Designing a minibinder for a bacterial quinol oxidase

The binder covers a stretch of bacterial quinol oxidase where strands rich in charged side chains meet loops bearing exposed leucines and phenylalanines. It does so with two helices and the proline-rich loop between them. All structures and binding outcomes here are computed predictions, not measurements.

Target sequence: MNGRWQGVLLLLAALAPGAGRAEPVQARLDADGVQRVEVVGGNYFFRPDHIVVRVGLPVELVVRKEPGLTPHSLVIWSPRMGLDVDEMLGRREKPIRFTPTATGQTPFYCREKLAFFPSHQERGMAGILEVVE

Starting binder, the initial lead: MLLLLFKNPKAQLLALFITYILDRIFIYNKPDDDAPPPPPSPSRRNRRARRAYRAYRARERARQRRYYRLRDAIDRIFERYYRRLRRRLAA

A model of the two together, with the target as the first chain:
């Protein structure tokens, strides 16, 4: 019984368009000791949407939004992990710096909202910041 | 204002919503003033670069606070007029 269902799940996973999007991106550790990732926000996504960094080393996200009229922002809030990011995004790259203090996972998301419309987070504009050893 | 050009509450509601959208677009998409570009990433040993980055961050936080104050004011005005027009449509 289980073998038939496992085979079906594998075929569906191989055909799923989101399988490649779920792949985590490890921040590169630059020569200056800073972990860097370039991030693009658009309507209604972050790319990458799963970022991996090491605890205790400084992180710099280099973040911009795609051209357009729609406001976007980046929020990462986890006091336990030392994360207090709330940044309005622009077309110019913006360096956003922090040093995670504990391992774990926390969401990052856009907090922008127009009255009577779903928030950008509700529309799917979110990702995962994963902090590892 | 454009709201005063219409007698029909449905037309006024549409005009209100359009005005709201344009105001929200305008406050976000203002051209950057004479803000300097972000400074390069400082090394731990470069005190001058660290000071430049902190000054840049302070200016960015101030700009962000002004933006959200304006957004909140626009949203309050919109919600006030929206409730007024909804009552007229319900009557």
């Amino acid at each position: 019984m289980n073998g038939r269902w496992q085979g079906v799940l594998l075929l569906l996973a191989a055909l799923a368009p989101g399988a490649g999007r779920a792949e985590p991106v490890q921040a590169r550790l630059d020569a200056d000791g800073v972990q860097r990732v370039e991030v693009v926000g658009g309507n209604y996504f972050f790319r990458p949407d799963h970022i991996v960094v090491r605890v205790g080393l400084p992180v710099e996200l280099v973040v911009r939004k795609e051209p357009g009229l729609t406001p976007h922002s980046l929020v990462i809030w986890s006091p336990r992990m030392g994360l207090d990011v709330d940044e309005m995004l622009g077309r110019r790259e913006k360096p956003i710096r922090f040093t995670p203090t504990a391992t774990g996972q926390t969401p990052f998301y856009c907090r922008e909202k127009l009255a009577f419309f779903p928030s950008h987070q509700e529309r799917g504009m979110a990702g995962i910041l994963e902090v590892v050893e | 204002m454009l709201l005063l050009l219409f007698k029909n509450p449905k037309a006024q509601l549409l005009a209100l919503f359009i005005t709201y959208i344009l105001d929200r677009i305008f406050i976000y998409n203002k051209p950057d003033d004479d803000a300097p570009p972000p400074p390069p990433s400082p090394s731990r040993r470069n005190r001058r670069a660290r000071r430049a980055y902190r000054a840049y961050r302070a200016r960015e936080r101030a700009r962000q606070r002004r933006y959200y104050r304006l957004r909140d004011a626009i949203d309050r005005i919109f919600e006030r007029y929206y409730r007024r027009l909804r009552r007229r449509l319900a009557a």

Swaps always refer to binder residues, and each step is compared with the current lead.

The first step, Tyr56→Trp with Glu79→Met, is predicted to favor binding. In the second helix, Trp56 keeps the tyrosine's contact with target Pro95 and extends to Lys94. Met79 reaches target Phe116, where the glutamate had no steady partner. Both plausibly bury more nonpolar surface, though neither is tested alone. This variant becomes the current lead.

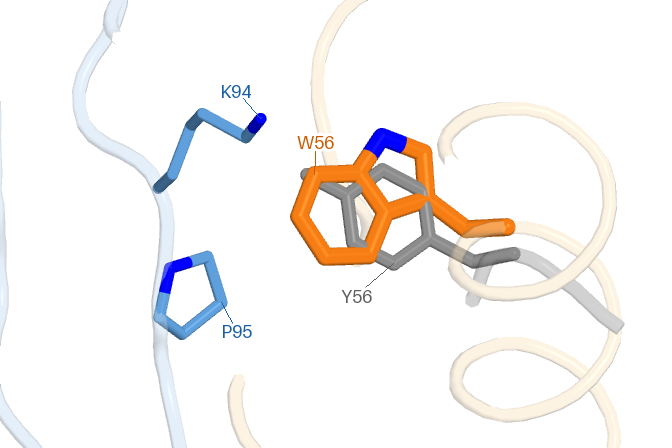
Tyr56→Trp beside target Lys94 and Pro95, with the old side chain gray, the new one orange and target residues blue. In every panel, a dashed line is a polar contact in that particular model; a bond that most other predictions lack is treated as absent in the text.

For predicted binding, Pro37→Asp, Phe78→Trp and Tyr82→Met together are very harmful. Asp37, in the loop, gains a salt bridge to target Arg92. Trp78 and Met82 still touch target Phe116, but position 78 loses Ala115. Reshaping this hydrophobic cluster may cost more than the salt bridge returns.

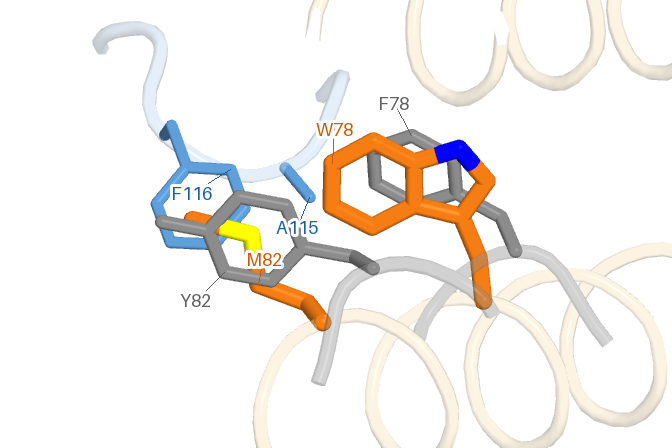
Phe78→Trp and Tyr82→Met with target Ala115 and Phe116.

The variant with Ile25→Ser, Tyr28→Leu and Arg71→Glu is expected to be far less able to bind, and no reliable placement emerges. In the first helix, Ile25 covers target Leu69, while Tyr28 lies against target Lys65, Pro71 and Met88 and hydrogen-bonds to the backbone of His72 and Leu89. Losing these contacts probably outweighs any relief of the repulsion between binder Arg71 and target Arg111.

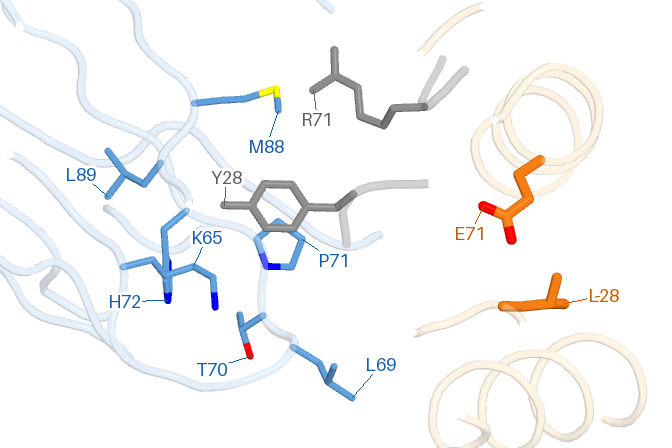
Tyr28→Leu and Arg71→Glu, overlaid on the lead's pose, with target Lys65, Leu69 through His72, Met88 and Leu89.

Placed in the current lead, Tyr67→Phe and Phe78→Leu appear strongly unfavorable to modelled binding. Phe67 keeps target Met88 but lacks the hydroxyl that bonded to Glu112. Leu78 trades target Phe116 for Leu114 while keeping Ala115. The whole binder shifts, and either swap could be responsible.

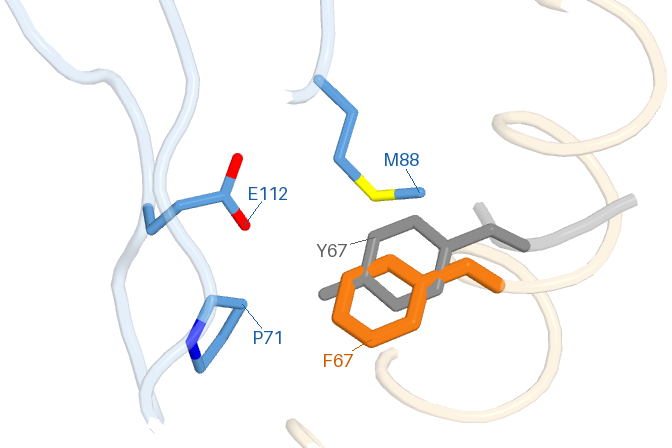
Tyr67→Phe with target Pro71, Met88 and Glu112.

Arg24→Lys, Ala35→Lys and Asp72→Glu do great harm to predicted binding. Lys24 preserves the arginine's hydrogen bond to the backbone of target Lys113 but no longer rests against Leu114, which may be the more valuable contact. Neither Lys35 nor Glu72 finds a steady partner, and binder Asp32 loses its hold on target Gly90 and the Arg91 backbone.

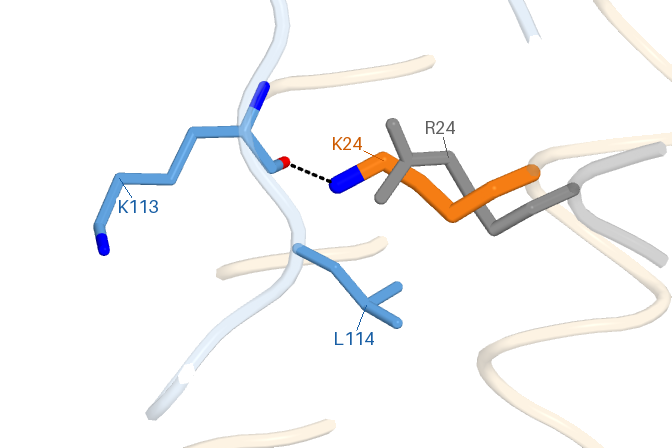
Arg24→Lys with target Lys113 and Leu114.

Tyr20→Gln, Tyr28→Glu and Tyr67→Lys are predicted to leave the binder much less able to bind, with no dependable pose. In the lead, Tyr20 covers target Leu114 and Ala115 and bonds to the Ala115 backbone, while Tyr28 and Tyr67 both touch target Met88. Flexible polar side chains are likely poor substitutes for rings on these nonpolar surfaces.

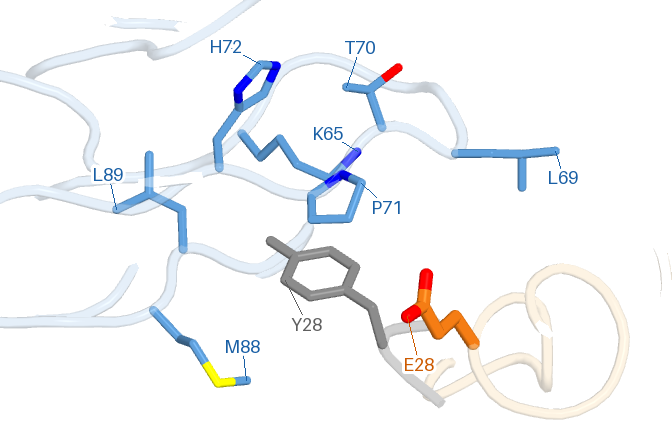
Tyr28→Glu, overlaid on the lead's pose, with target Lys65, Leu69 through His72, Met88 and Leu89.

In the loop, Pro38→Tyr and Ser41→Trp seem unfavorable to computed binding. Tyr38 spreads from target Pro95 across Arg92 to Lys94. Trp41 exchanges a hydrogen bond to target Glu60 for contact with Val34, Pro58, Glu60 and Arg97. However, binder Pro42 loses target Arg97 and binder Tyr53 loses its bond to the Pro95 backbone, suggesting that the added bulk displaces useful neighbors.

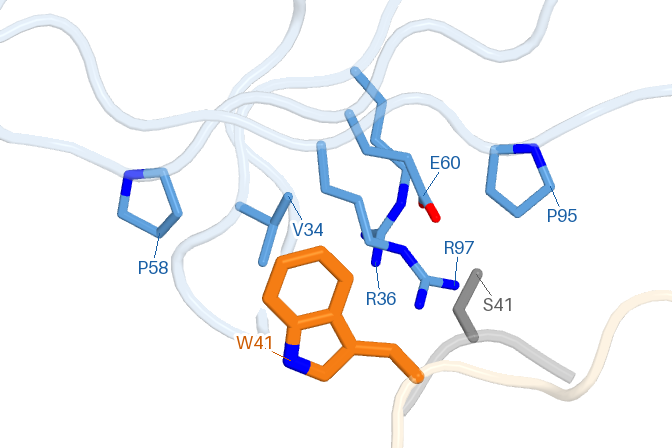
Ser41→Trp with target Val34, Arg36, Pro58, Glu60, Pro95 and Arg97.

Tyr20→Phe with Arg71→Gln is very harmful to predicted binding, and the binder has no trustworthy placement. Phe20 lacks the hydroxyl for bonding to the backbone of target Ala115, and Gln71 removes a positive charge near target Arg111. The contacts hardly explain so large a loss.

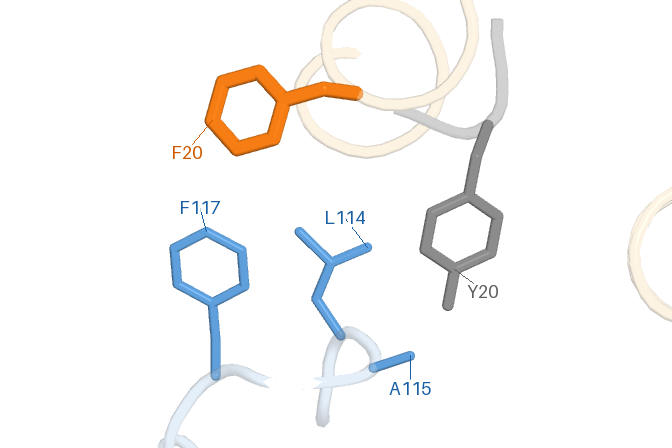
Tyr20→Phe, overlaid on the lead's pose, with target Leu114, Ala115 and Phe117.

With Tyr28→Phe, Asp33→Gln and Tyr68→Lys, the binder is expected to be far less able to bind. Phe28 retains only target Pro71, giving up the tyrosine's backbone hydrogen bonds. Gln33 forfeits a salt bridge to target Arg91, and Lys68 loses the tyrosine's contact with target Arg111 and bond to Glu112. The damage may be cumulative.

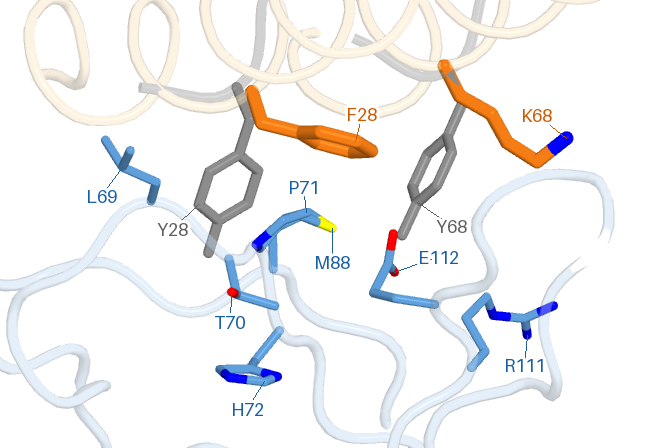
Tyr28→Phe and Tyr68→Lys with target Leu69 through His72, Met88, Arg111 and Glu112.

The pairing of Tyr20→Ala and Phe78→Tyr appears unfavorable to modelled binding. Ala20 loses the bond to target Ala115 and only grazes Leu114 and Phe116, while Tyr78 scarcely reaches Phe116. Binder Leu16 and Met79 pick up contacts on this loop, perhaps cushioning the loss. Since this variant fares better than the one with Phe20, the missing hydroxyl alone seems insufficient to explain that earlier result.

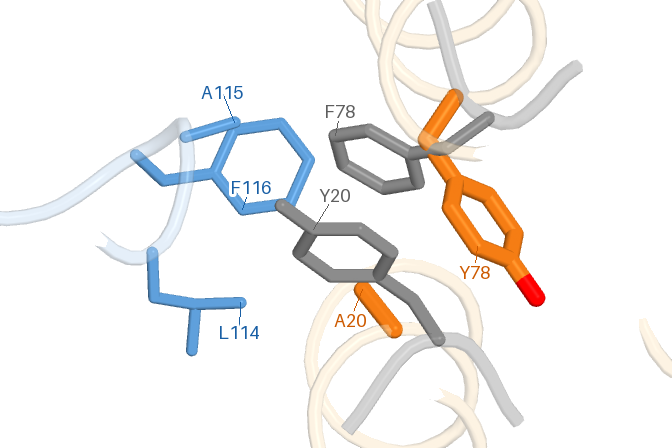
Tyr20→Ala and Phe78→Tyr with target Leu114, Ala115 and Phe116.

For predicted binding, Arg24→Val, Pro31→Phe and Arg50→Glu are beneficial. Val24 gives up the bond to the backbone of target Lys113, which binder Arg71 takes over, but keeps Leu114. Lys24 did the reverse, so nonpolar contact may be what matters here. Phe31 reaches target Met88, where the proline had no steady contact, and position 50 stays without a partner. The credit cannot be divided, and all three swaps enter the current lead.

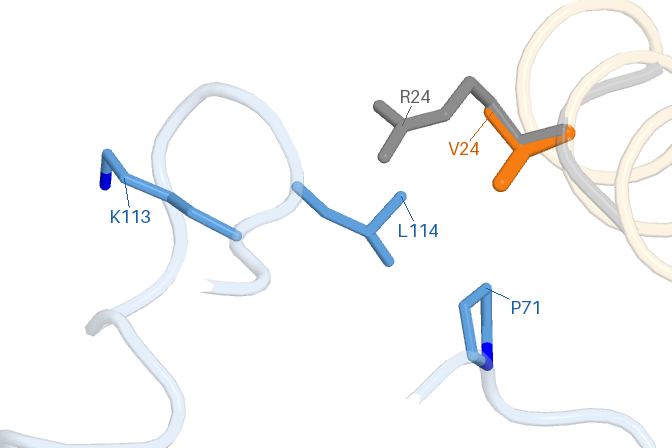
Arg24→Val with target Pro71, Lys113 and Leu114.

Ala49→Tyr and Ala62→Arg are expected to leave the binder about as able to bind. Neither alanine has a steady partner, nor does Arg62. Tyr49 meets target Arg97 as binder Pro42 loses it, possibly an even exchange. The lead is unchanged.

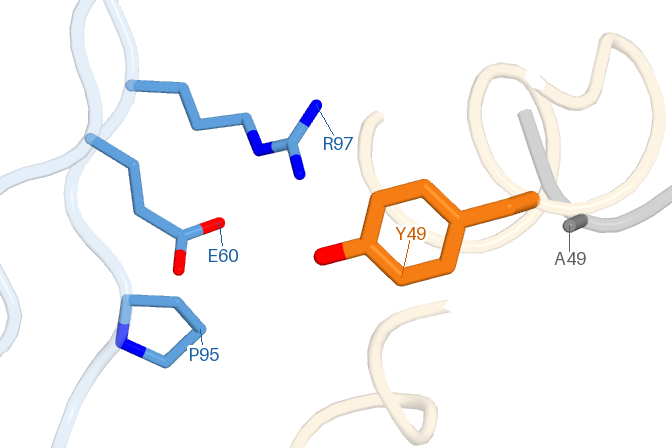
Ala49→Tyr with target Glu60, Pro95 and Arg97.

Leu14→Ala, Ile27→Gln and Ile74→Leu seem inconsequential for computed binding and are not kept. None of these positions steadily touches the target before or after, which probably explains the tolerance.

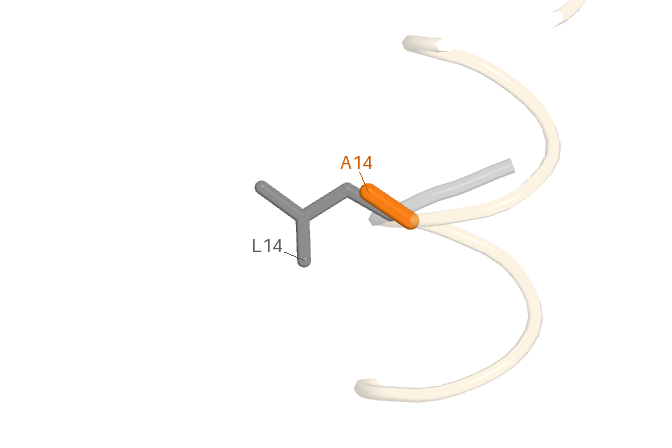
Leu14→Ala, with no target residue near enough to draw.

Pro37→Gln with Phe78→Ile makes little difference to predicted binding, and the lead stands. Gln37 hydrogen-bonds to target Arg92, which the proline only brushed. Ile78 keeps target Phe116 and loses Ala115. Trp78 did the same in a much poorer variant, so losing Ala115 is unlikely to explain that result by itself.

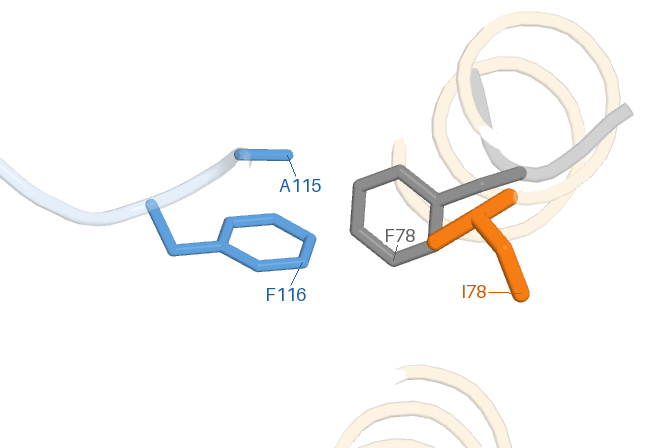
Phe78→Ile with target Ala115 and Phe116.

The Ile25→Leu, Arg57→His and Gln64→Asn variant is predicted to bind about as well and is set aside. Leu25 still covers target Leu69, and His57 replaces the salt bridge to target Glu87 with a hydrogen bond. The shorter Asn64 keeps the bond to the backbone of target Asp86 but loses Glu87 and Met88. Similar chemistry apparently suffices.

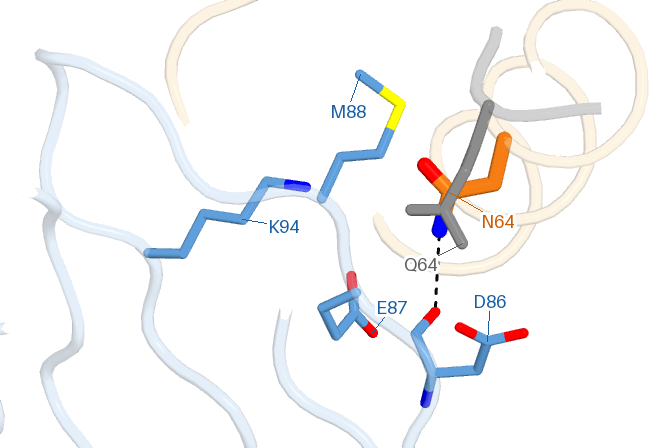
Gln64→Asn with target Asp86, Glu87, Met88 and Lys94.

Phe31→Leu and Asp33→Ser appear inconsequential for modelled binding and are not adopted. Leu31 loses target Met88 and Ser33 loses the salt bridge to target Arg91, while binder Asn29 regains contact with target Leu69. The lost contacts thus look dispensable or replaceable.

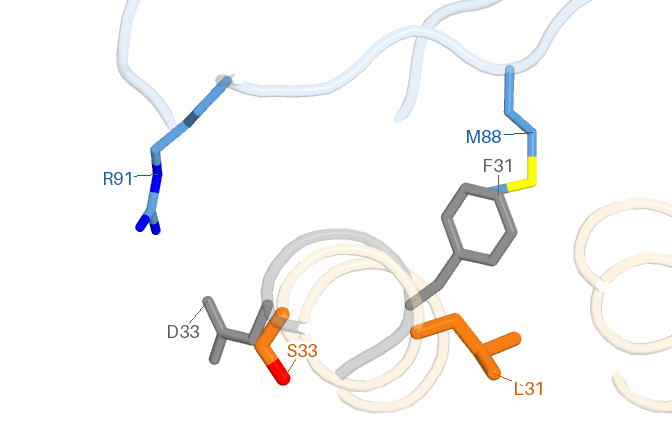
Asp33→Ser and Phe31→Leu with target Met88 and Arg91.

The best design overall carries Arg24→Val, Pro31→Phe, Arg50→Glu, Tyr56→Trp and Glu79→Met. It is predicted to bind better than the start, with a confidently modelled interface.

Final binder: MLLLLFKNPKAQLLALFITYILDVIFIYNKFDDDAPPPPPSPSRRNRRAERAYRAWRARERARQRRYYRLRDAIDRIFMRYYRRLRRRLAA

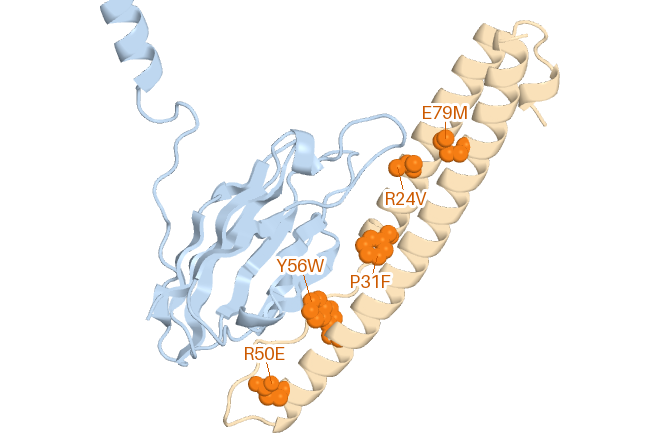
The final complex, with the target pale blue, the binder pale orange and side chains that differ from the start as orange spheres.

For this target, the predictions favor nonpolar cover over its Leu114 to Phe116 loop, supplied by binder Tyr20, Val24, Met79, Tyr82 and phenylalanine or isoleucine at 78. They favor tyrosines at binder positions 20, 28, 67 and 68, where a ring can bury surface and a hydroxyl can find a partner, with Tyr28 spanning target Pro71, Met88 and the Leu89 backbone. Binder position 56 suits a large aromatic against target Lys94 and Pro95, and position 25 an aliphatic side chain against target Leu69. Polar contacts from binder positions 33, 57 and 64 look more adaptable.

The predictions argue against replacing those tyrosines, even with phenylalanine, against crowding binder positions 38 and 41 with aromatics, and against trading hydrophobic contact for a salt bridge. Because every step combines swaps, each preference for a single position remains an inference.